# Mutating a minibinder against methyltransferase type 11

The target was methyltransferase type 11 from Pseudodesulfovibrio, possibly a single domain of it.

Target sequence: MMDRFAECVPRDAQILDFGCGYGRTMRELAVVGYTRLTGIDFSEPLVERARRENPSFDVTAYPGGEFPYEDDCFDAAVVMGVFTCIIETQAQAQALLELKRVLRPGGILAVGDFLINRDRRNLDRYKAGKEKYGLYGVFDVEDGGTLRHHDRNHMEALFSDFETLFFEEATYETMHGNQSQGFFCLLRMP

Starting binder sequence: MTLEELAKKIEERYEQVKATGDEELIELYEDFLKAIYKAMKTKDIRELAKAYDIFSSAVIEDEGEGINFGYLSKLLFKALFKLL

Co-folded model of the target and the binder:
Amino acid sequence: MMDRFAECVPRDAQILDFGCGYGRTMRELAVVGYTRLTGIDFSEPLVERARRENPSFDVTAYPGGEFPYEDDCFDAAVVMGVFTCIIETQAQAQALLELKRVLRPGGILAVGDFLINRDRRNLDRYKAGKEKYGLYGVFDVEDGGTLRHHDRNHMEALFSDFETLFFEEATYETMHGNQSQGFFCLLRMP
Amino acid sequence: MTLEELAKKIEERYEQVKATGDEELIELYEDFLKAIYKAMKTKDIRELAKAYDIFSSAVIEDEGEGINFGYLSKLLFKALFKLL
Repeated sequence: MMDRFAECVPRDAQILDFGCGYGRTMRELAVVGYTRLTGIDFSEPLVERARRENPSFDVTAYPGGEFPYEDDCFDAAVVMGVFTCIIETQAQAQALLELKRVLRPGGILAVGDFLINRDRRNLDRYKAGKEKYGLYGVFDVEDGGTLRHHDRNHMEALFSDFETLFFEEATYETMHGNQSQGFFCLLRMP
Repeated sequence: MTLEELAKKIEERYEQVKATGDEELIELYEDFLKAIYKAMKTKDIRELAKAYDIFSSAVIEDEGEGINFGYLSKLLFKALFKLL
């Protein structure tokens, strides 16, 4: 993942981390030499932790809607585990439009996220979530959040205006050591 | 043009679904078609996006008897990007 990103994105790039949490991805980017990092996240507590643990990071709590940035101001954006938190397709489209607005033409979008899985743990969660929310693939997690796993065709369609530079299937670990299948991709803004 | 193409594909499947007599599946297709027709008339597809989430999730759960959702998803997102 990081090696492929570094092939496409120069070290002096202005990078947005959308959904930065407490700063894990920003720290990984900093370790490999990226110095112009900007982060936003929905969670004020996670942003406060990111600032406390990484005083040099430029991070902001983001309540939704328009990003607090001007058009074309980022050379790249990373979006790790974010679309799984955006349940409704219209809201996903709106978030993508904001990413497109703030990315310059030719900018790089890196996305890592979950897909629909077929193991028993995930199937049980999808069934329970369908009963509660009326949508298959939506489920609650222990920290009080609600997530959605999508099929690959949906995610590819969401990004269809971008040129796909790289795509791989990925296994992600959850907070409790479980594993779920997803993807990682690099996309170029036209 | 893209909503007309979507409507036509769903209508073809709806005729097959009616022949099965599966009332829940019939209603699912009818609700989605109503949303498509409303979007064609009003040019506002936001309710269609919500109906698409319900429809596609039901089909994905059933492990995909029939519709290639990759193409349908692309039509939806292209329309959303124009209107948003």

All structures and effects described here were computed rather than measured.

## Helix 4 and the target's helices

Mutating binder leucine 84 to phenylalanine was predicted to be harmful. This terminal leucine had rested against target Gln94 and Leu97, whereas the variant could not be placed reliably on the target. The rigid ring may have fitted that surface poorly.

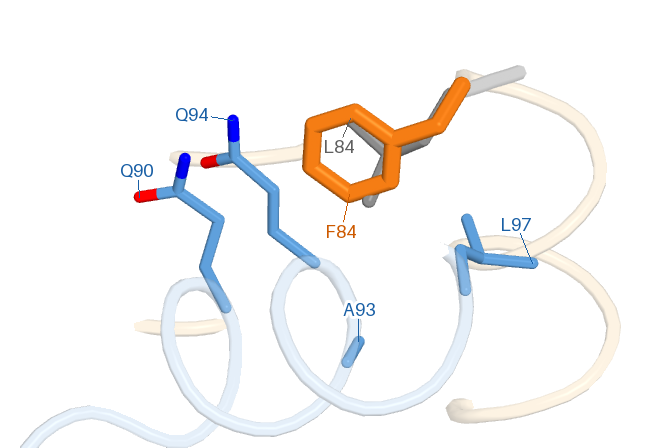
Leucine 84 to phenylalanine beside target Gln90, Ala93, Gln94 and Leu97, with the old side chain gray, the new one orange and target residues blue. Only one of the repeated predictions is pictured each time, with dashes for its possible hydrogen bonds; only those that persist from model to model count as bonds in the text.

Serine 73 to threonine, in helix 4, was predicted to be helpful. Serine had only grazed target Asn153, His154 and Ala157, while threonine packed against Ala157, probably through its extra methyl group. Binder Tyr52 also gained packing and a hydrogen bond with target His154. This variant became the parent, the best design so far and the basis for further mutations.

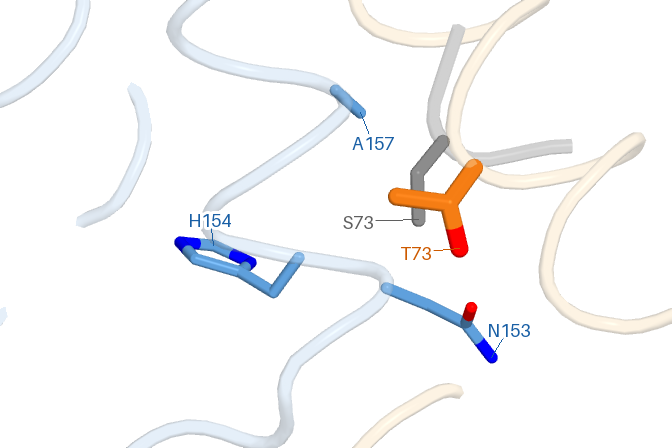
Serine 73 to threonine near target Asn153, His154 and Ala157.

Combining tyrosine 52 to histidine with phenylalanine 77 to arginine was predicted to be very harmful. Both original rings had contacted target Thr89 and His154, and Phe77 also covered target Ala157 and Leu158. No dependable complex emerged. Burying a charge there was plausibly costly, although the mutations were not separated.

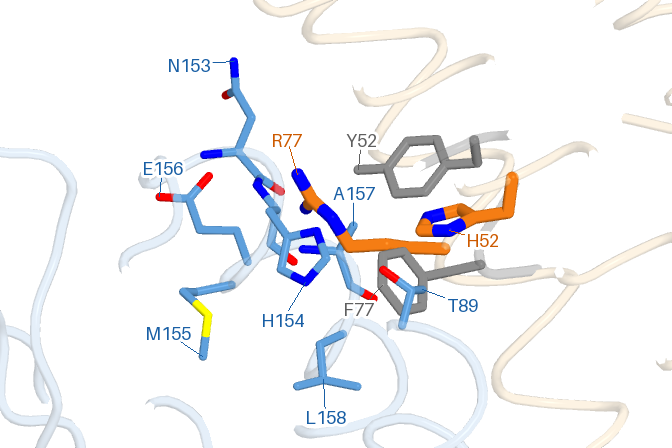
Phenylalanine 77 to arginine and tyrosine 52 to histidine, laid onto the parent's pose near target Thr89, His154, Ala157 and Leu158.

## Helix 3 and the target's loops

A variant with serine 57 to threonine, phenylalanine 69 to tyrosine and leucine 84 to valine was predicted to be harmful. Thr57 traded packing on target Leu135 for Lys130 and hydrogen-bonded to the backbone of target Tyr136. Tyr69 added a hydrogen bond to target Asp151. The shorter Val84 kept target Leu97 but lost Ala93 and Gln94, which may have outweighed those gains.

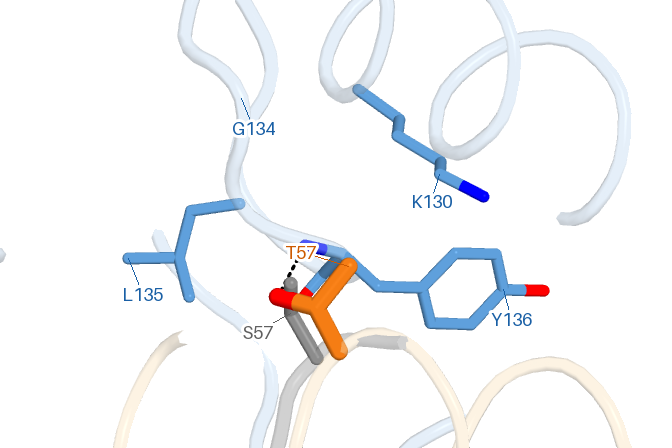
Serine 57 to threonine beside target Lys130, Gly134, Leu135 and Tyr136.

Together, alanine 49 to glutamate, glutamate 61 to valine and leucine 76 to tryptophan were predicted to be strongly harmful. Glu61 had formed a salt bridge with target Lys130, which valine cannot make. Ala49 had only brushed target Gln90, and Leu76 had no stable contact. With the variant's placement uncertain, the missing bridge was just one possible cause.

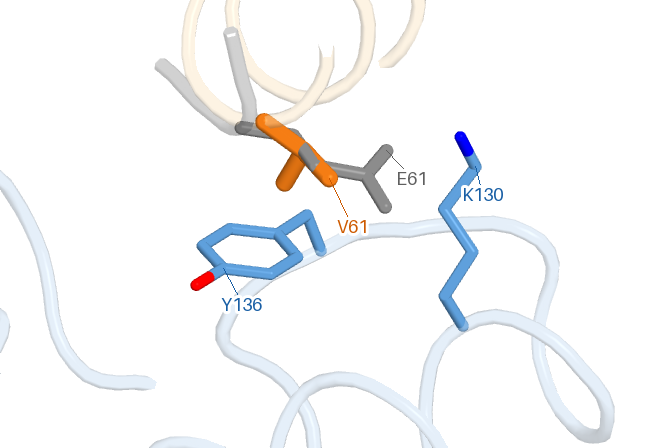
Glutamate 61 to valine, laid onto the parent's pose beside target Lys130 and Tyr136.

Aspartate 53 to serine, glutamate 63 to aspartate and tyrosine 71 to glutamate were jointly predicted to be very harmful, leaving no reliable binding mode. Asp53 had hydrogen-bonded to the side chain and backbone of target Thr89 and paired with target Arg148. The other two residues lacked steady contacts in this parent, so suspicion fell on the short, uncharged serine.

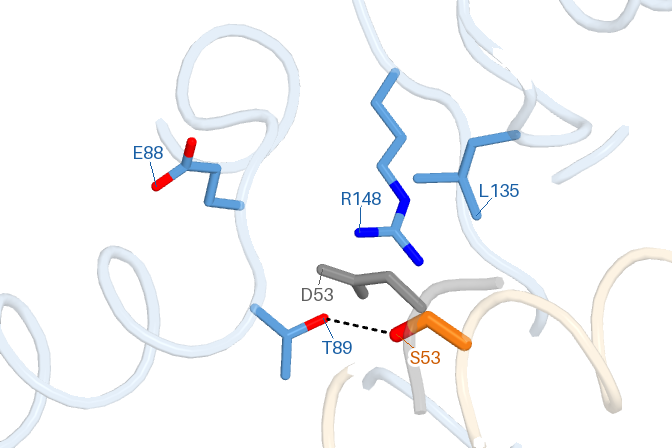
Aspartate 53 to serine among target Glu88, Thr89, Leu135 and Arg148.

Glutamate 23 to proline in helix 2, with isoleucine 45 to glycine in helix 3, was predicted to be helpful. Neither new residue touched the target consistently, and Ile45 had merely grazed target Gln90. Binder Asp53 gained packing on target Thr89, but the contacts offered little further explanation. The next parent carried both mutations.

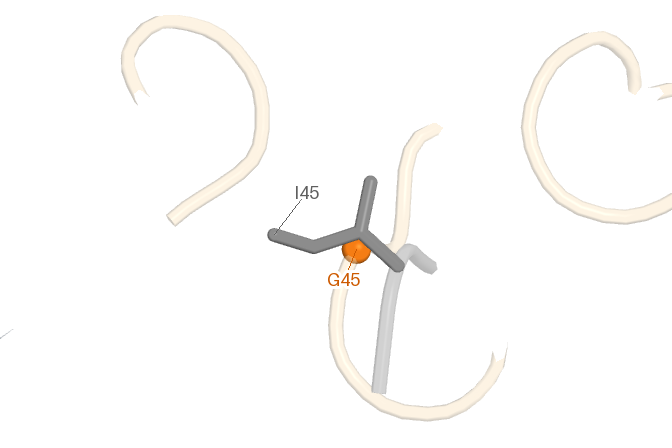
Isoleucine 45 to glycine, with no target residue close enough to draw.

## Helix 4 and the loop before it

Phenylalanine 69 to tyrosine, paired with phenylalanine 81 to serine, was predicted to be severely harmful. Tyr69 packed more closely on target Asn153. However, Phe81 had covered target Ala93, Leu96 and Leu97, whereas serine only skimmed target Asp161. Uncovering that hydrophobic patch was the likelier cost.

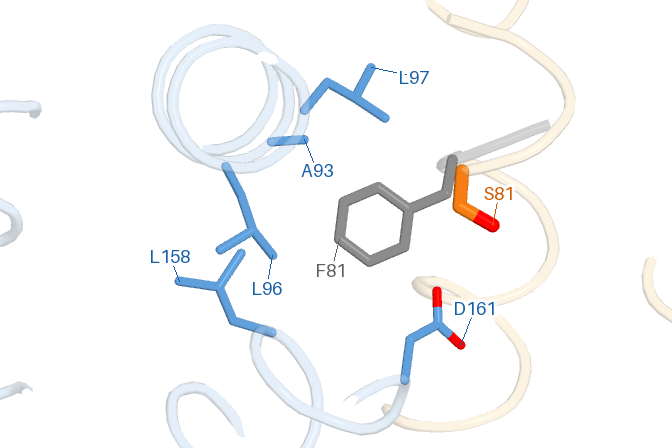
Phenylalanine 81 to serine near target Ala93, Leu96, Leu97, Leu158 and Asp161.

Glutamate 63 to proline with phenylalanine 81 to tryptophan was also predicted to be very harmful. Tryptophan kept the phenylalanine's contacts and reached target Leu158. Proline, though, gave up the salt bridge that Glu63 made with target Arg118 in this parent, and binder Lys74 left target Ala157. Either mutation could have contributed.

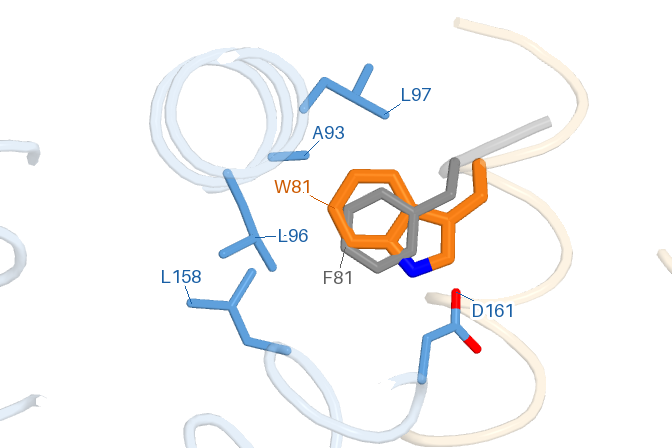
Phenylalanine 81 to tryptophan near target Ala93, Leu96, Leu97, Leu158 and Asp161.

Changing lysine 50 to arginine and glycine 70 to alanine was predicted to be harmful. Position 50 had no steady target contact with either side chain. At the start of helix 4, Ala70 pressed on target Asn153, which glycine had scarcely touched.

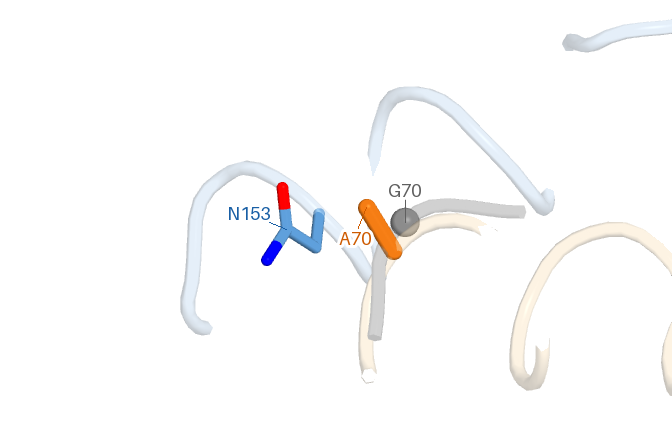
Glycine 70 to alanine beside target Asn153.

On its own, glycine 70 to alanine was predicted to be harmful. Alanine again packed on target Asn153, so this mutation was enough to incur a penalty despite adding contact. Its methyl group may have crowded the target, or the binder may have needed glycine's backbone freedom.

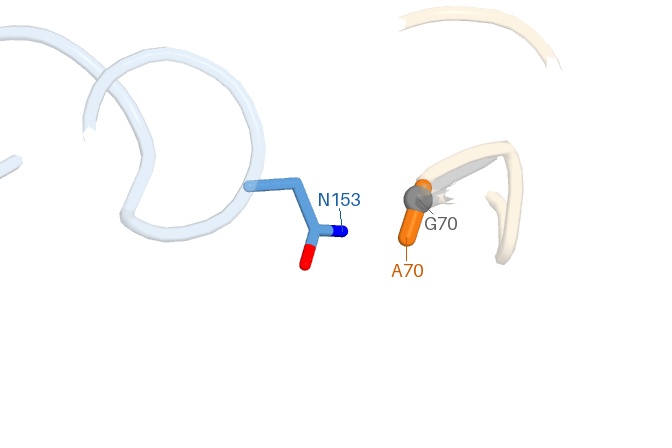
The single mutation glycine 70 to alanine next to target Asn153.

Leucine 76 to phenylalanine was predicted to be harmless, with no clear benefit. The ring reached target Thr89, which leucine had not, and binder Leu84 gained packing on target Gln94. Meanwhile, binder Tyr52 and Asp53 lost packing on target His154 and Thr89, respectively. Gains and losses apparently cancelled, and the parent was retained.

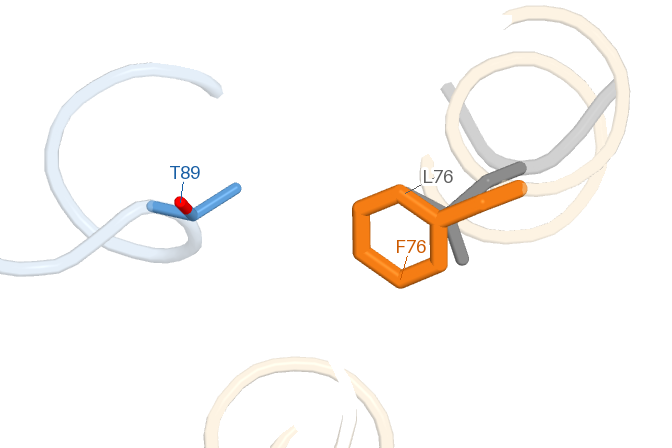
Leucine 76 to phenylalanine beside target Thr89.

## Helices 2 and 3 and the loop toward helix 4

The combination of leucine 25 to isoleucine, phenylalanine 32 to tyrosine and lysine 50 to arginine was predicted to be helpful. Positions 25 and 32, in helix 2, made no steady target contact before or after, and Arg50 only just reached target Leu135. These contacts did not explain the gain or single out a mutation. All three passed into the new parent.

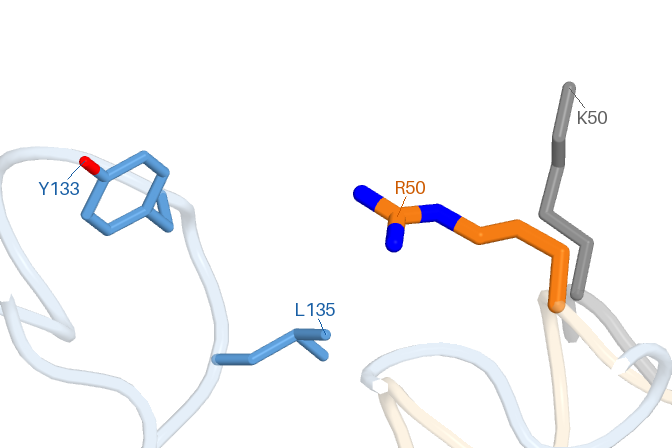
Lysine 50 to arginine near target Tyr133 and Leu135.

Tyrosine 52 to tryptophan, phenylalanine 69 to methionine and phenylalanine 77 to valine were together predicted to be highly harmful, and the complex became uncertain. Tryptophan lacks the hydroxyl that Tyr52 offered target His154, and valine was probably too small to span target Thr89, His154, Ala157 and Leu158. Phe69 had made only marginal contact with target Asn153.

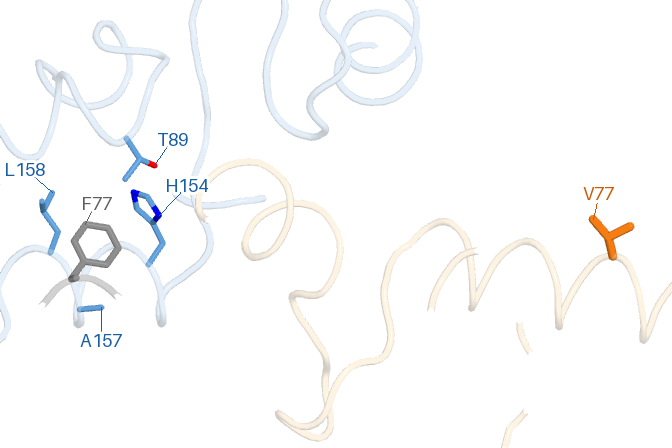
Phenylalanine 77 to valine, laid onto the parent's pose near target Thr89, His154, Ala157 and Leu158.

Glutamate 63 to leucine alone was predicted to be very harmful. This loop glutamate had packed against target Arg118 and formed a salt bridge with it, and the variant found no convincing placement. Leucine offers similar bulk without charge, suggesting that the carboxylate mattered. The earlier aspartate variant had kept the charge, but with shorter reach and alongside other mutations.

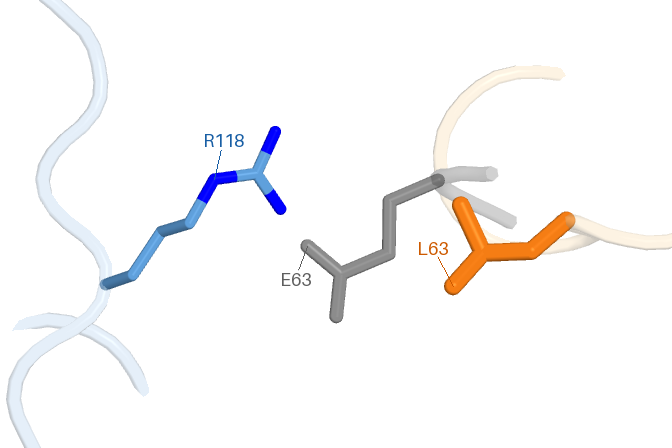
Glutamate 63 to leucine beside target Arg118.

Pairing lysine 38 to glutamate with isoleucine 54 to alanine was predicted to be strongly harmful. Lys38 had no stable target contact and Ile54 hardly touched target Leu135, so the contacts did not account for the loss of a dependable complex. The binder's own fold may have been disturbed.

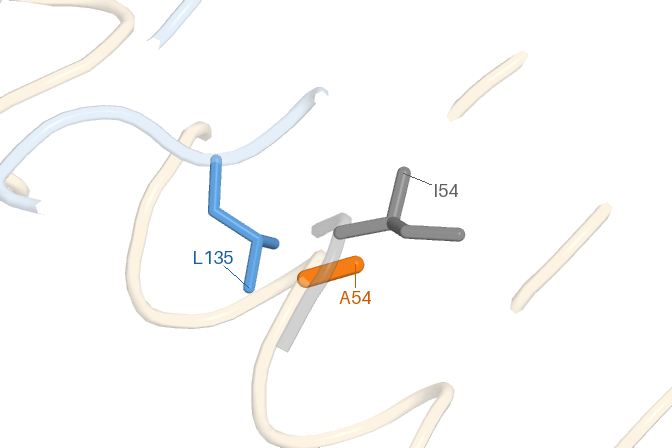
Isoleucine 54 to alanine, laid onto the parent's pose near target Leu135.

Serine 56 to tryptophan, phenylalanine 69 to histidine and glycine 70 to glutamine were collectively predicted to be very harmful. Ser56 had lightly touched target Arg148, and the other two target Asn153. The variant had no trustworthy placement. Enlarging positions 56 and 70 may have caused crowding, consistent with the result for Ala70.

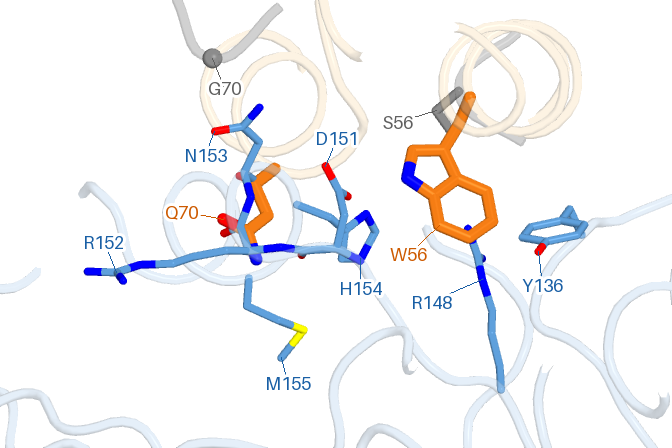
Serine 56 to tryptophan and glycine 70 to glutamine, laid onto the parent's pose near target Tyr136, Arg148, Asp151 and Asn153.

## The whole interface

The best design carried Pro23, Ile25, Tyr32, Gly45, Arg50 and Thr73. It was predicted to be a large improvement on the start, with a confidently modelled interface.

Final binder sequence: MTLEELAKKIEERYEQVKATGDPEIIELYEDYLKAIYKAMKTKDGRELARAYDIFSSAVIEDEGEGINFGYLTKLLFKALFKLL

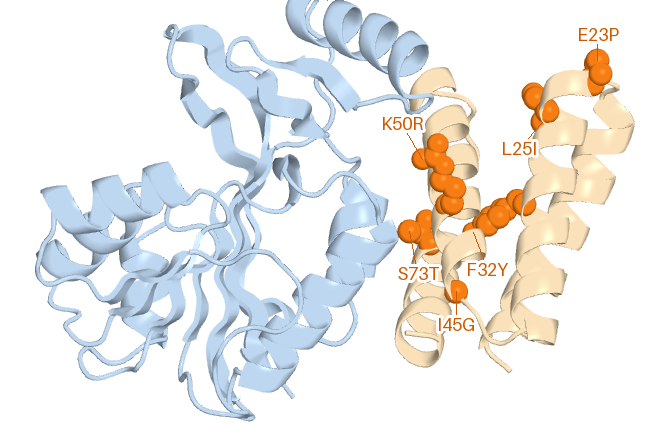
The final complex, with the target pale blue, the binder pale orange and side chains that differ from the start as orange spheres.

The predictions favored hydrophobic coverage of the target's helices: binder Phe77 against target Thr89, His154, Ala157 and Leu158, Phe81 against target Ala93, Leu96 and Leu97, and Leu84 beside target Leu97. Binder Thr73 added a compact contact with target Ala157, and Tyr52 hydrogen-bonded to target His154.

They also favored acidic side chains facing the target's basic residues, with binder Asp53, Glu61 and Glu63 meeting target Arg148, Lys130 and Arg118, respectively. Binder Ser57 and Ile60 supplied a backbone hydrogen bond and packing, respectively, at target Tyr136.

Single mutations argued against phenylalanine at binder position 84, alanine in place of Gly70, and leucine in place of Glu63. Combined mutations suggested, less directly, avoiding replacement of binder Tyr52, Asp53, Glu61, Phe77 or Phe81. Extra contact alone was not enough for the predictions to favor a variant.